# A minibinder against a gammaproteobacterial structural protein

An arginine on one of the target's helices stood out in this site, ringed by acidic side chains from the binder. The target was a structural protein from Gammaproteobacteria, or possibly one domain of it, and the binder was a 77-residue minibinder. All structures and effects described here were predicted by a structural model and, though plausible, were never verified by experiment.

Target sequence: MKPRGIRNHNPGNIEDVGTPWRGRLGNDGRFIIFDSPVNGIRAIARILTTYRSKYNLNTIEGIINRWAPPHENNTTAYIAHAEKALNTPRNMPLQESQHAELIKVIILHENGQQPYSDGVIHAGIAAA

Starting binder: MLTKKQRKEAKRIKKKYSKLVAETGDVSLDKEMKKEFLEFLETLKDEGTDGEDAHPYFQDGIYEFERIYKEKKKEAQ

In silico complex, binder last:
């Protein structure tokens, strides 16, 4: 059986709090169901942009602490994985070009797998 | 993008319900918080602001509410 986020086309496991996301079809009782993985990935990219522009959060550590707060997650292992995947220290400001690789790390940790092609990942980012 | 006034209102809603759940332990307050946030989204629509940009503020409020509720539930046991 596919992970919940993959089944919902919502690989970031974004909660349905009423936000009018592009491509939102509904929810499964808690998490949004999107009409396509491109729109689900687009939503992740939009949140990262808001973190960067409004929260001044543009580091691996800053982003992951907000995305997966320690009181609910093993954030230490998550941050360490992202550092290795991006070859970037946890407190170094990221460039926007690094969002694609960070999104893949987020998807892997949220779902236990990252099944999407680079084309789909970049389509979501471009749509954001 | 949310304006400064709109960001202040989103933060006010978050702070209101974080405080109320801390004071009362009332789990049903998450429904009232969500209702007030939905009303806020309608004002953003009326003002021409993209509601997607408000999502992180409400998500922060949900996380803080859940943390405090869990602490109050432990104290009641």

That arginine, target R46, formed salt bridges with binder D50, E52 and D53. From there the binder's third helix ran past target V17 and Y55 to a loop carrying target P69, H71 and E72. Each variant was made from the baseline, the best design at that point, and compared with it.

## The third helix near target H71

The first substitution was E to R at position 66, where the binder's glutamate had no steady contact with the target. Due to this change, the predicted interaction was greatly reinforced. The arginine formed a salt bridge with target E15, despite lying near the positive target R30. Binder Y63 also gained a backbone hydrogen bond to target H71 and packed against H71 and E72. A better charge match with the nearby acids probably explained the gain, and this variant became the baseline.

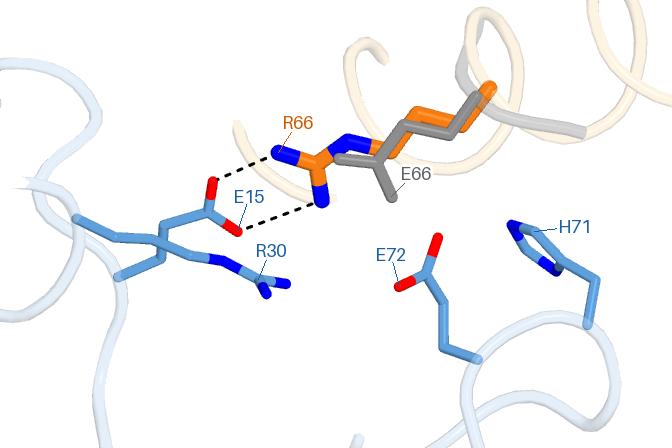
E to R at position 66, with the old side chain in gray, the new one in orange, and target E15, R30, H71 and E72 in blue. Throughout, dashed lines are the polar contacts of just the one model drawn; the text follows the consensus of the predictions, so the two can differ.

Next came R to H at position 67, where the arginine rested against target H71. Introduced into the binder, histidine gave a lower predicted affinity. It still touched H71, and binder R66 gained a salt bridge with target E72, but binder Y63 lost its packing against H71. The shorter side chain may have supported this loop less well. Arginine was kept.

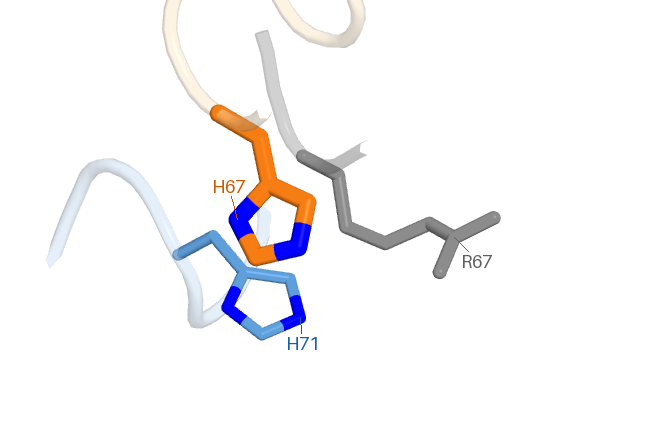
R to H at position 67, beside target H71.

## Around target R46 and T50

D to W at position 53 replaced an aspartate that was salt-bridged to target R46. Computed against the baseline, the outcome was strongly negative for binding. The variant could not be placed reliably on the target, so its contacts were uncertain. Removing a charge partner of R46 and adding a bulky ring were both plausible causes.

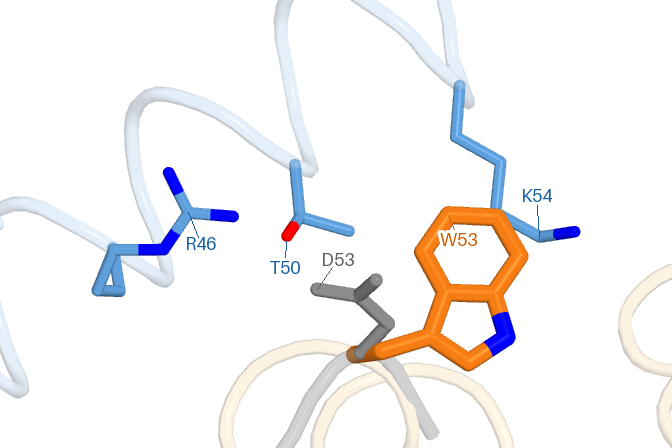
D to W at position 53, with target R46, T50 and K54.

P to F at position 56 changed a proline nestled against target T50, Y51 and Y55. The modelled interaction was severely undermined by the substitution. Phenylalanine kept those neighbours and reached target I47, while binder F58 met target G18. However, hydrogen bonds were lost from binder Q59 to target E15 and from binder Y63 to target W67 and H71. The larger ring probably shifted the helix, at the expense of contacts farther along.

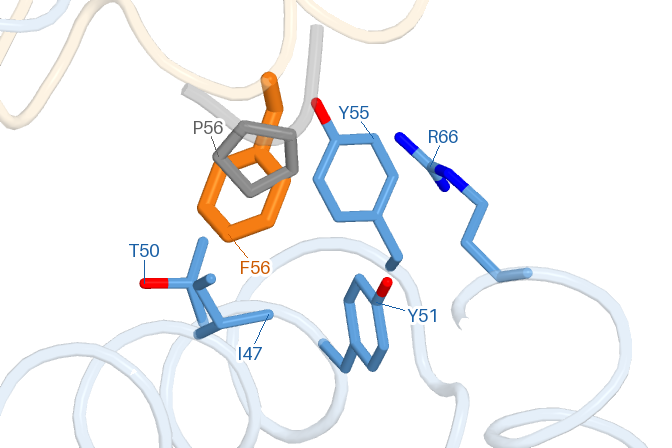
P to F at position 56, among target I47, T50, Y51 and Y55.

E to D at position 52 shortened a glutamate that formed salt bridges with target R42 and R46, hydrogen-bonded to the backbone of R22, and lay against T19, W21 and R46. With aspartate in the binder, the expected affinity was badly compromised. No dependable bound arrangement emerged. Since the charge was unchanged, the site probably needed the reach of glutamate's extra methylene group.

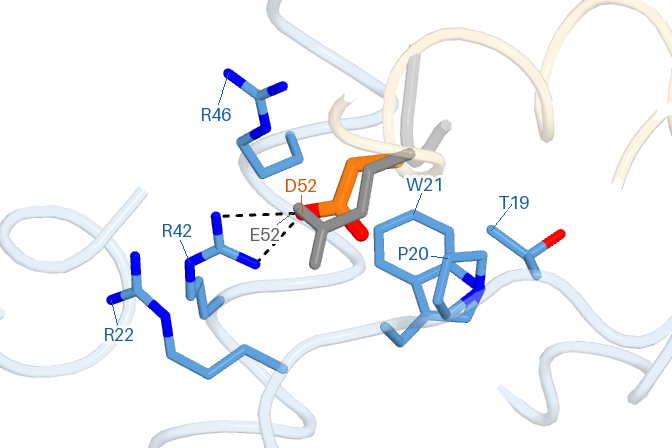
E to D at position 52, with target T19, W21, R22, R42 and R46.

## Facing target E15

R to D at position 66 reversed the charge of the binder arginine paired with target E15. Relative to the baseline, the computed outcome was strongly unfavorable. The salt bridge was gone, the aspartate sat near the similarly charged target E72, and binder L41 lost contact with target P20. Both acids tried here had ranked far below arginine, suggesting that this patch preferred a positive partner.

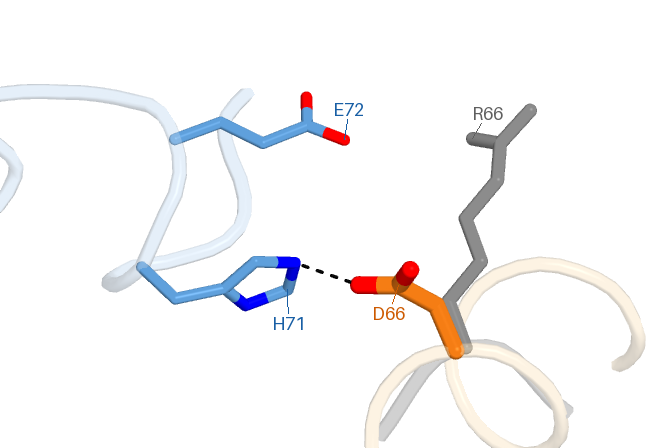
R to D at position 66 near target H71 and E72, with the old binder laid onto the new pose.

Q to M at position 59 replaced a glutamine that hydrogen-bonded to target E15. Owing to this substitution, the modelled interaction was strengthened. Methionine gave up the hydrogen bond and lay against target E15 and V17, while binder H55 picked up packing with target I14, and binder D60 with target Y55. A flexible nonpolar chain apparently suited the surface beside V17 better than an amide. M59 joined R66 in the baseline.

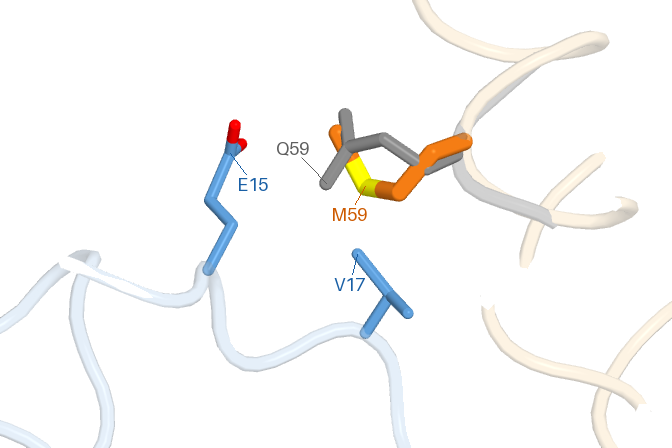
Q to M at position 59, beside target E15 and V17.

## The target's helices and flanking loops

Y to K at position 57 exchanged a tyrosine that leaned on target Y55. Placed in the binder, lysine gave a much poorer predicted affinity, and the model found no trustworthy placement for the variant. The aromatic contact may have been important, and a positive charge near target K54 may have added repulsion.

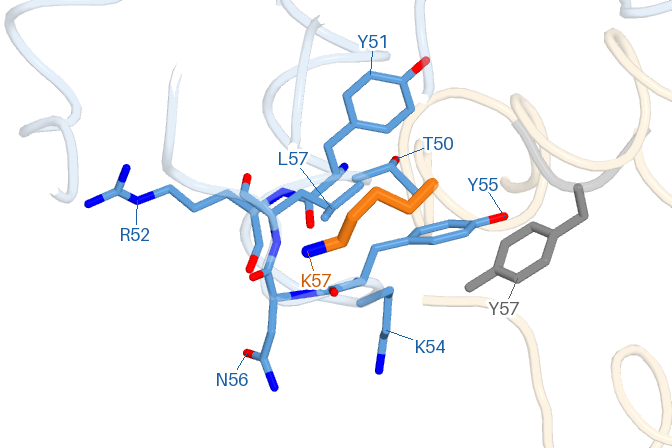
Y to K at position 57, laid onto the earlier design's pose, with target T50, Y51, K54 and Y55.

E to D at position 52 was then tried on the baseline containing M59, again shortening the glutamate held by target R42, R46 and the R22 backbone. The computed comparison was strongly negative for binding, and the binding mode was once more unresolved. The gain at position 59 evidently could not make up for a shorter acid here.

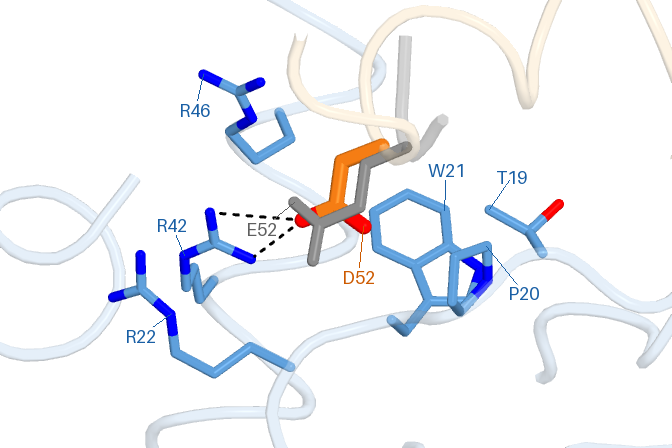
E to D at position 52, surrounded by target T19, P20, W21, R22, R42 and R46.

R to Q at position 67 put a neutral amide in place of the arginine lying against target H71. As a result, the predicted interaction was weakened. Glutamine still touched H71, but binder D60 lost its packing with target Y55. The local contacts did not explain the drop, although the histidine and glutamine results together suggested that arginine's length or charge mattered.

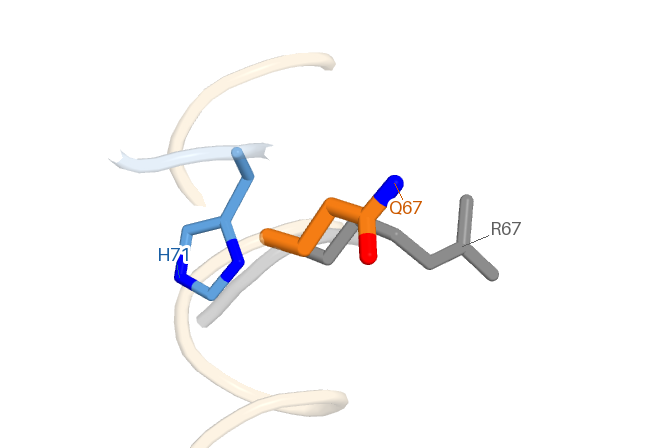
R to Q at position 67, beside target H71.

E to R at position 52 reversed the charge of the glutamate bridging target R42 and R46. Introduced into the binder, it sharply reduced the expected affinity. The model could not settle on a bound arrangement, plausibly because the new arginine faced the target's own. Taken with the aspartate variants, this pointed to a need for both negative charge and sufficient length.

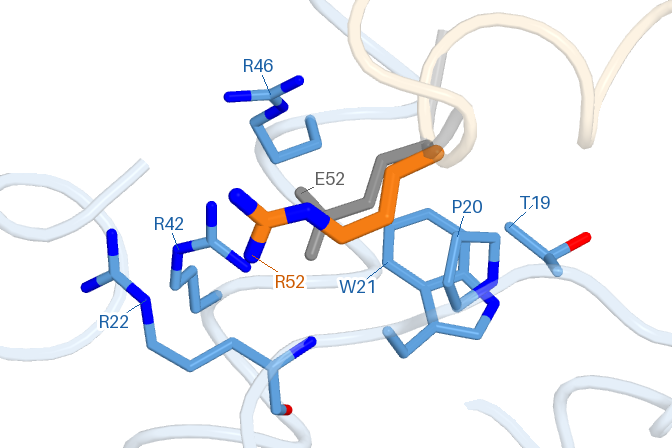
E to R at position 52, laid onto the earlier design's pose, with target W21, R22, R42 and R46.

Y to P at position 57 replaced the ring that contacted target Y55. Computed against the baseline, the outcome was far worse for binding, and no reliable interface could be read. Proline lacks a backbone amide hydrogen and, directly after binder P56, may have distorted the helix. Because lysine had also fared badly, loss of the aromatic contact was the simplest shared explanation.

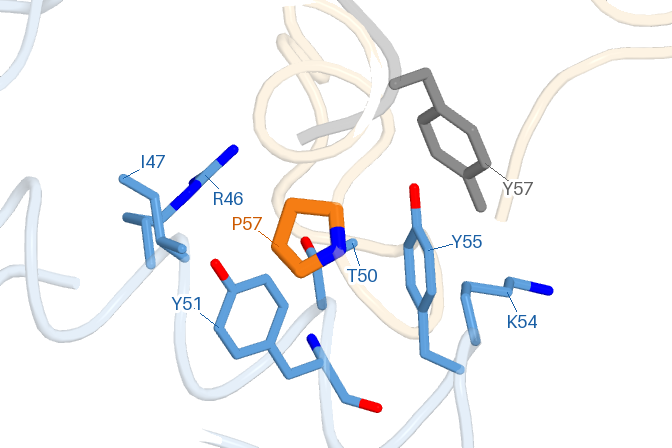
Y to P at position 57, laid onto the earlier design's pose, with target T50, Y51, K54 and Y55.

D to L at position 60 changed an aspartate that hydrogen-bonded to target Y55, formed a salt bridge with target R66, and packed against both. Due to the substitution, the modelled interaction was undermined. Leucine kept the packing but could make neither polar interaction, which suggested that the carboxylate contributed more than its bulk. Aspartate stayed.

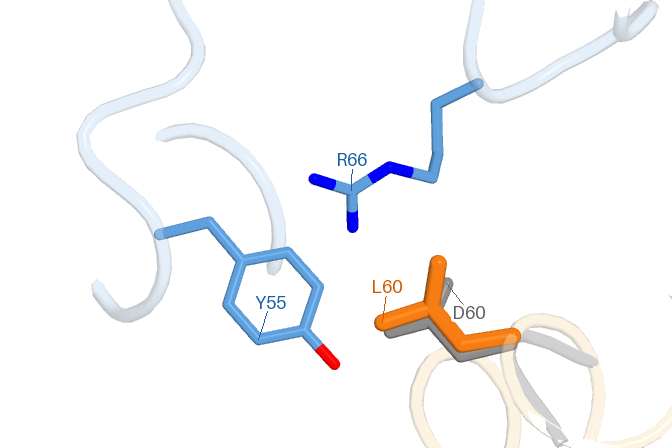
D to L at position 60, with target Y55 and R66.

## Along the target loop from E15 to P20

M to F at position 59 put an aromatic ring where methionine lay against target E15 and V17. In the binder, phenylalanine gave a severely compromised predicted affinity. It left both partners and met target W67 instead. Nonpolar character alone therefore seemed insufficient, and the rigid ring probably could not fit where the more flexible glutamine and methionine had.

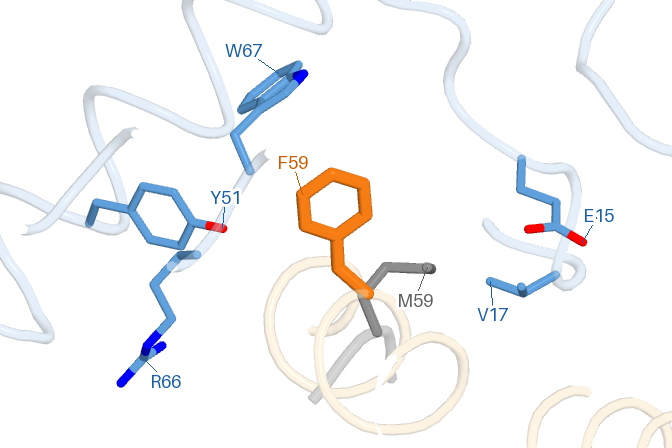
M to F at position 59, with target E15, V17, Y51, R66 and W67.

L to V at position 38, in the binder's second helix, shortened a leucine that touched target G18. Set against the baseline, the computed outcome was essentially flat. Valine only grazed G18, and binder D60 lost its packing with target Y55, so neither contact appeared decisive. The baseline kept leucine.

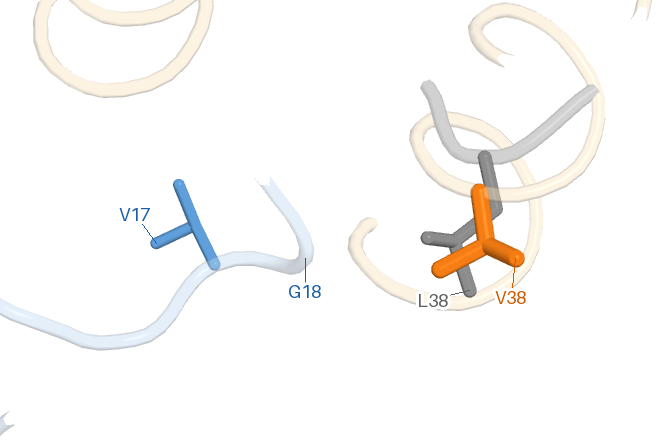
L to V at position 38, near target V17 and G18.

F to I at position 58 replaced a phenylalanine resting on target V17. With this substitution, the predicted interaction was reinforced. Isoleucine also rested on V17, while binder L41 lost contact with target P20. The smaller branched side chain may have fitted the loop more comfortably, but the contacts offered no clear explanation. I58 was carried into the baseline.

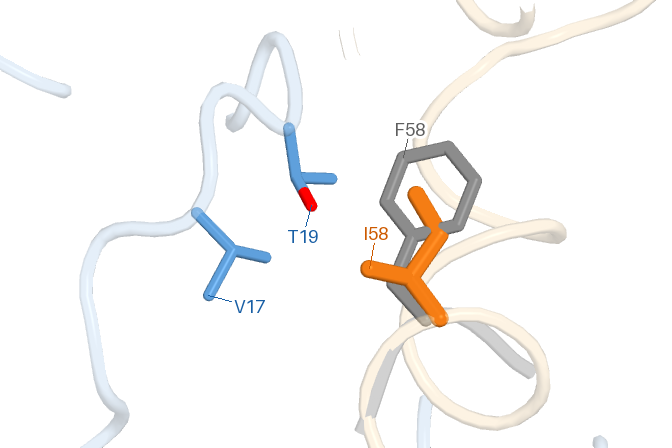
F to I at position 58, with target V17 and T19.

G to F at position 51 added a large side chain at the start of the third helix, where glycine only brushed target T19 and P20. Introduced there, phenylalanine gave a far lower expected affinity. It packed against P20, and binder H55 gained a hydrogen bond to target W21 but lost contact with target I47. The ring may have acted as a wedge that changed how H55 was seated, or the backbone may have needed glycine's flexibility. Glycine was retained.

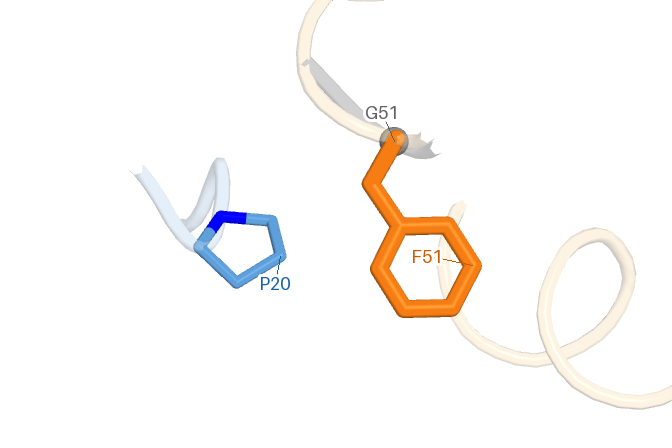
G to F at position 51, beside target P20.

## The whole interface

The best design combined E to R at position 66, Q to M at position 59 and F to I at position 58. It ranked far above the start in predicted binding, and its interface was modelled with confidence.

Final binder: MLTKKQRKEAKRIKKKYSKLVAETGDVSLDKEMKKEFLEFLETLKDEGTDGEDAHPYIMDGIYEFRRIYKEKKKEAQ

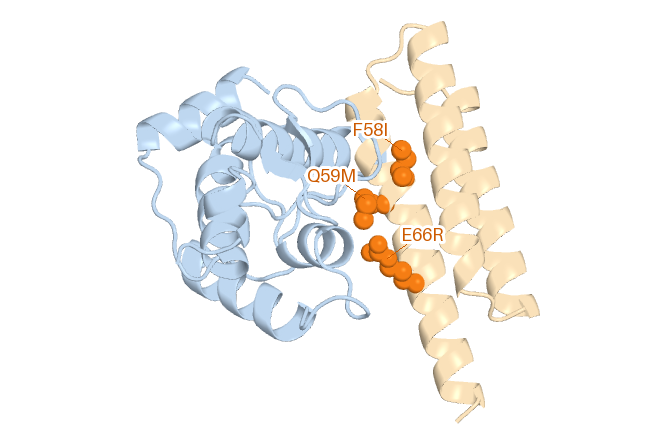
The final complex, with the target in pale blue, the binder in pale orange, and side chains that differ from the start as orange spheres.

The predictions favored an interface carried by the binder's third helix, with an acidic start, a closely fitted middle and a basic end. At the start, they favored glutamate at position 52 to reach target R42 and R46, aspartate at 53 for R46, and glycine at 51. At the end, they favored arginine at 66, which paired with target E15 and E72 in the final model, and arginine at 67 against target H71.

In the middle, the preferred residues were a compact proline at 56 and a tyrosine at 57 against target Y55, isoleucine at 58 and a flexible methionine at 59 over target V17, and aspartate at 60 for polar bonds to target Y55 and R66. Binder D50, H55, I62 and Y63 also lined the interface but were never varied, while position 38 tolerated a smaller side chain.

The predictions argued against shortening or reversing the acid at 52, placing an acid at 66, removing the charge at 60 or 67, and giving up the ring at 57. They also disfavored large aromatic side chains at 51, 53, 56 and 59, even where those made new contacts with the target.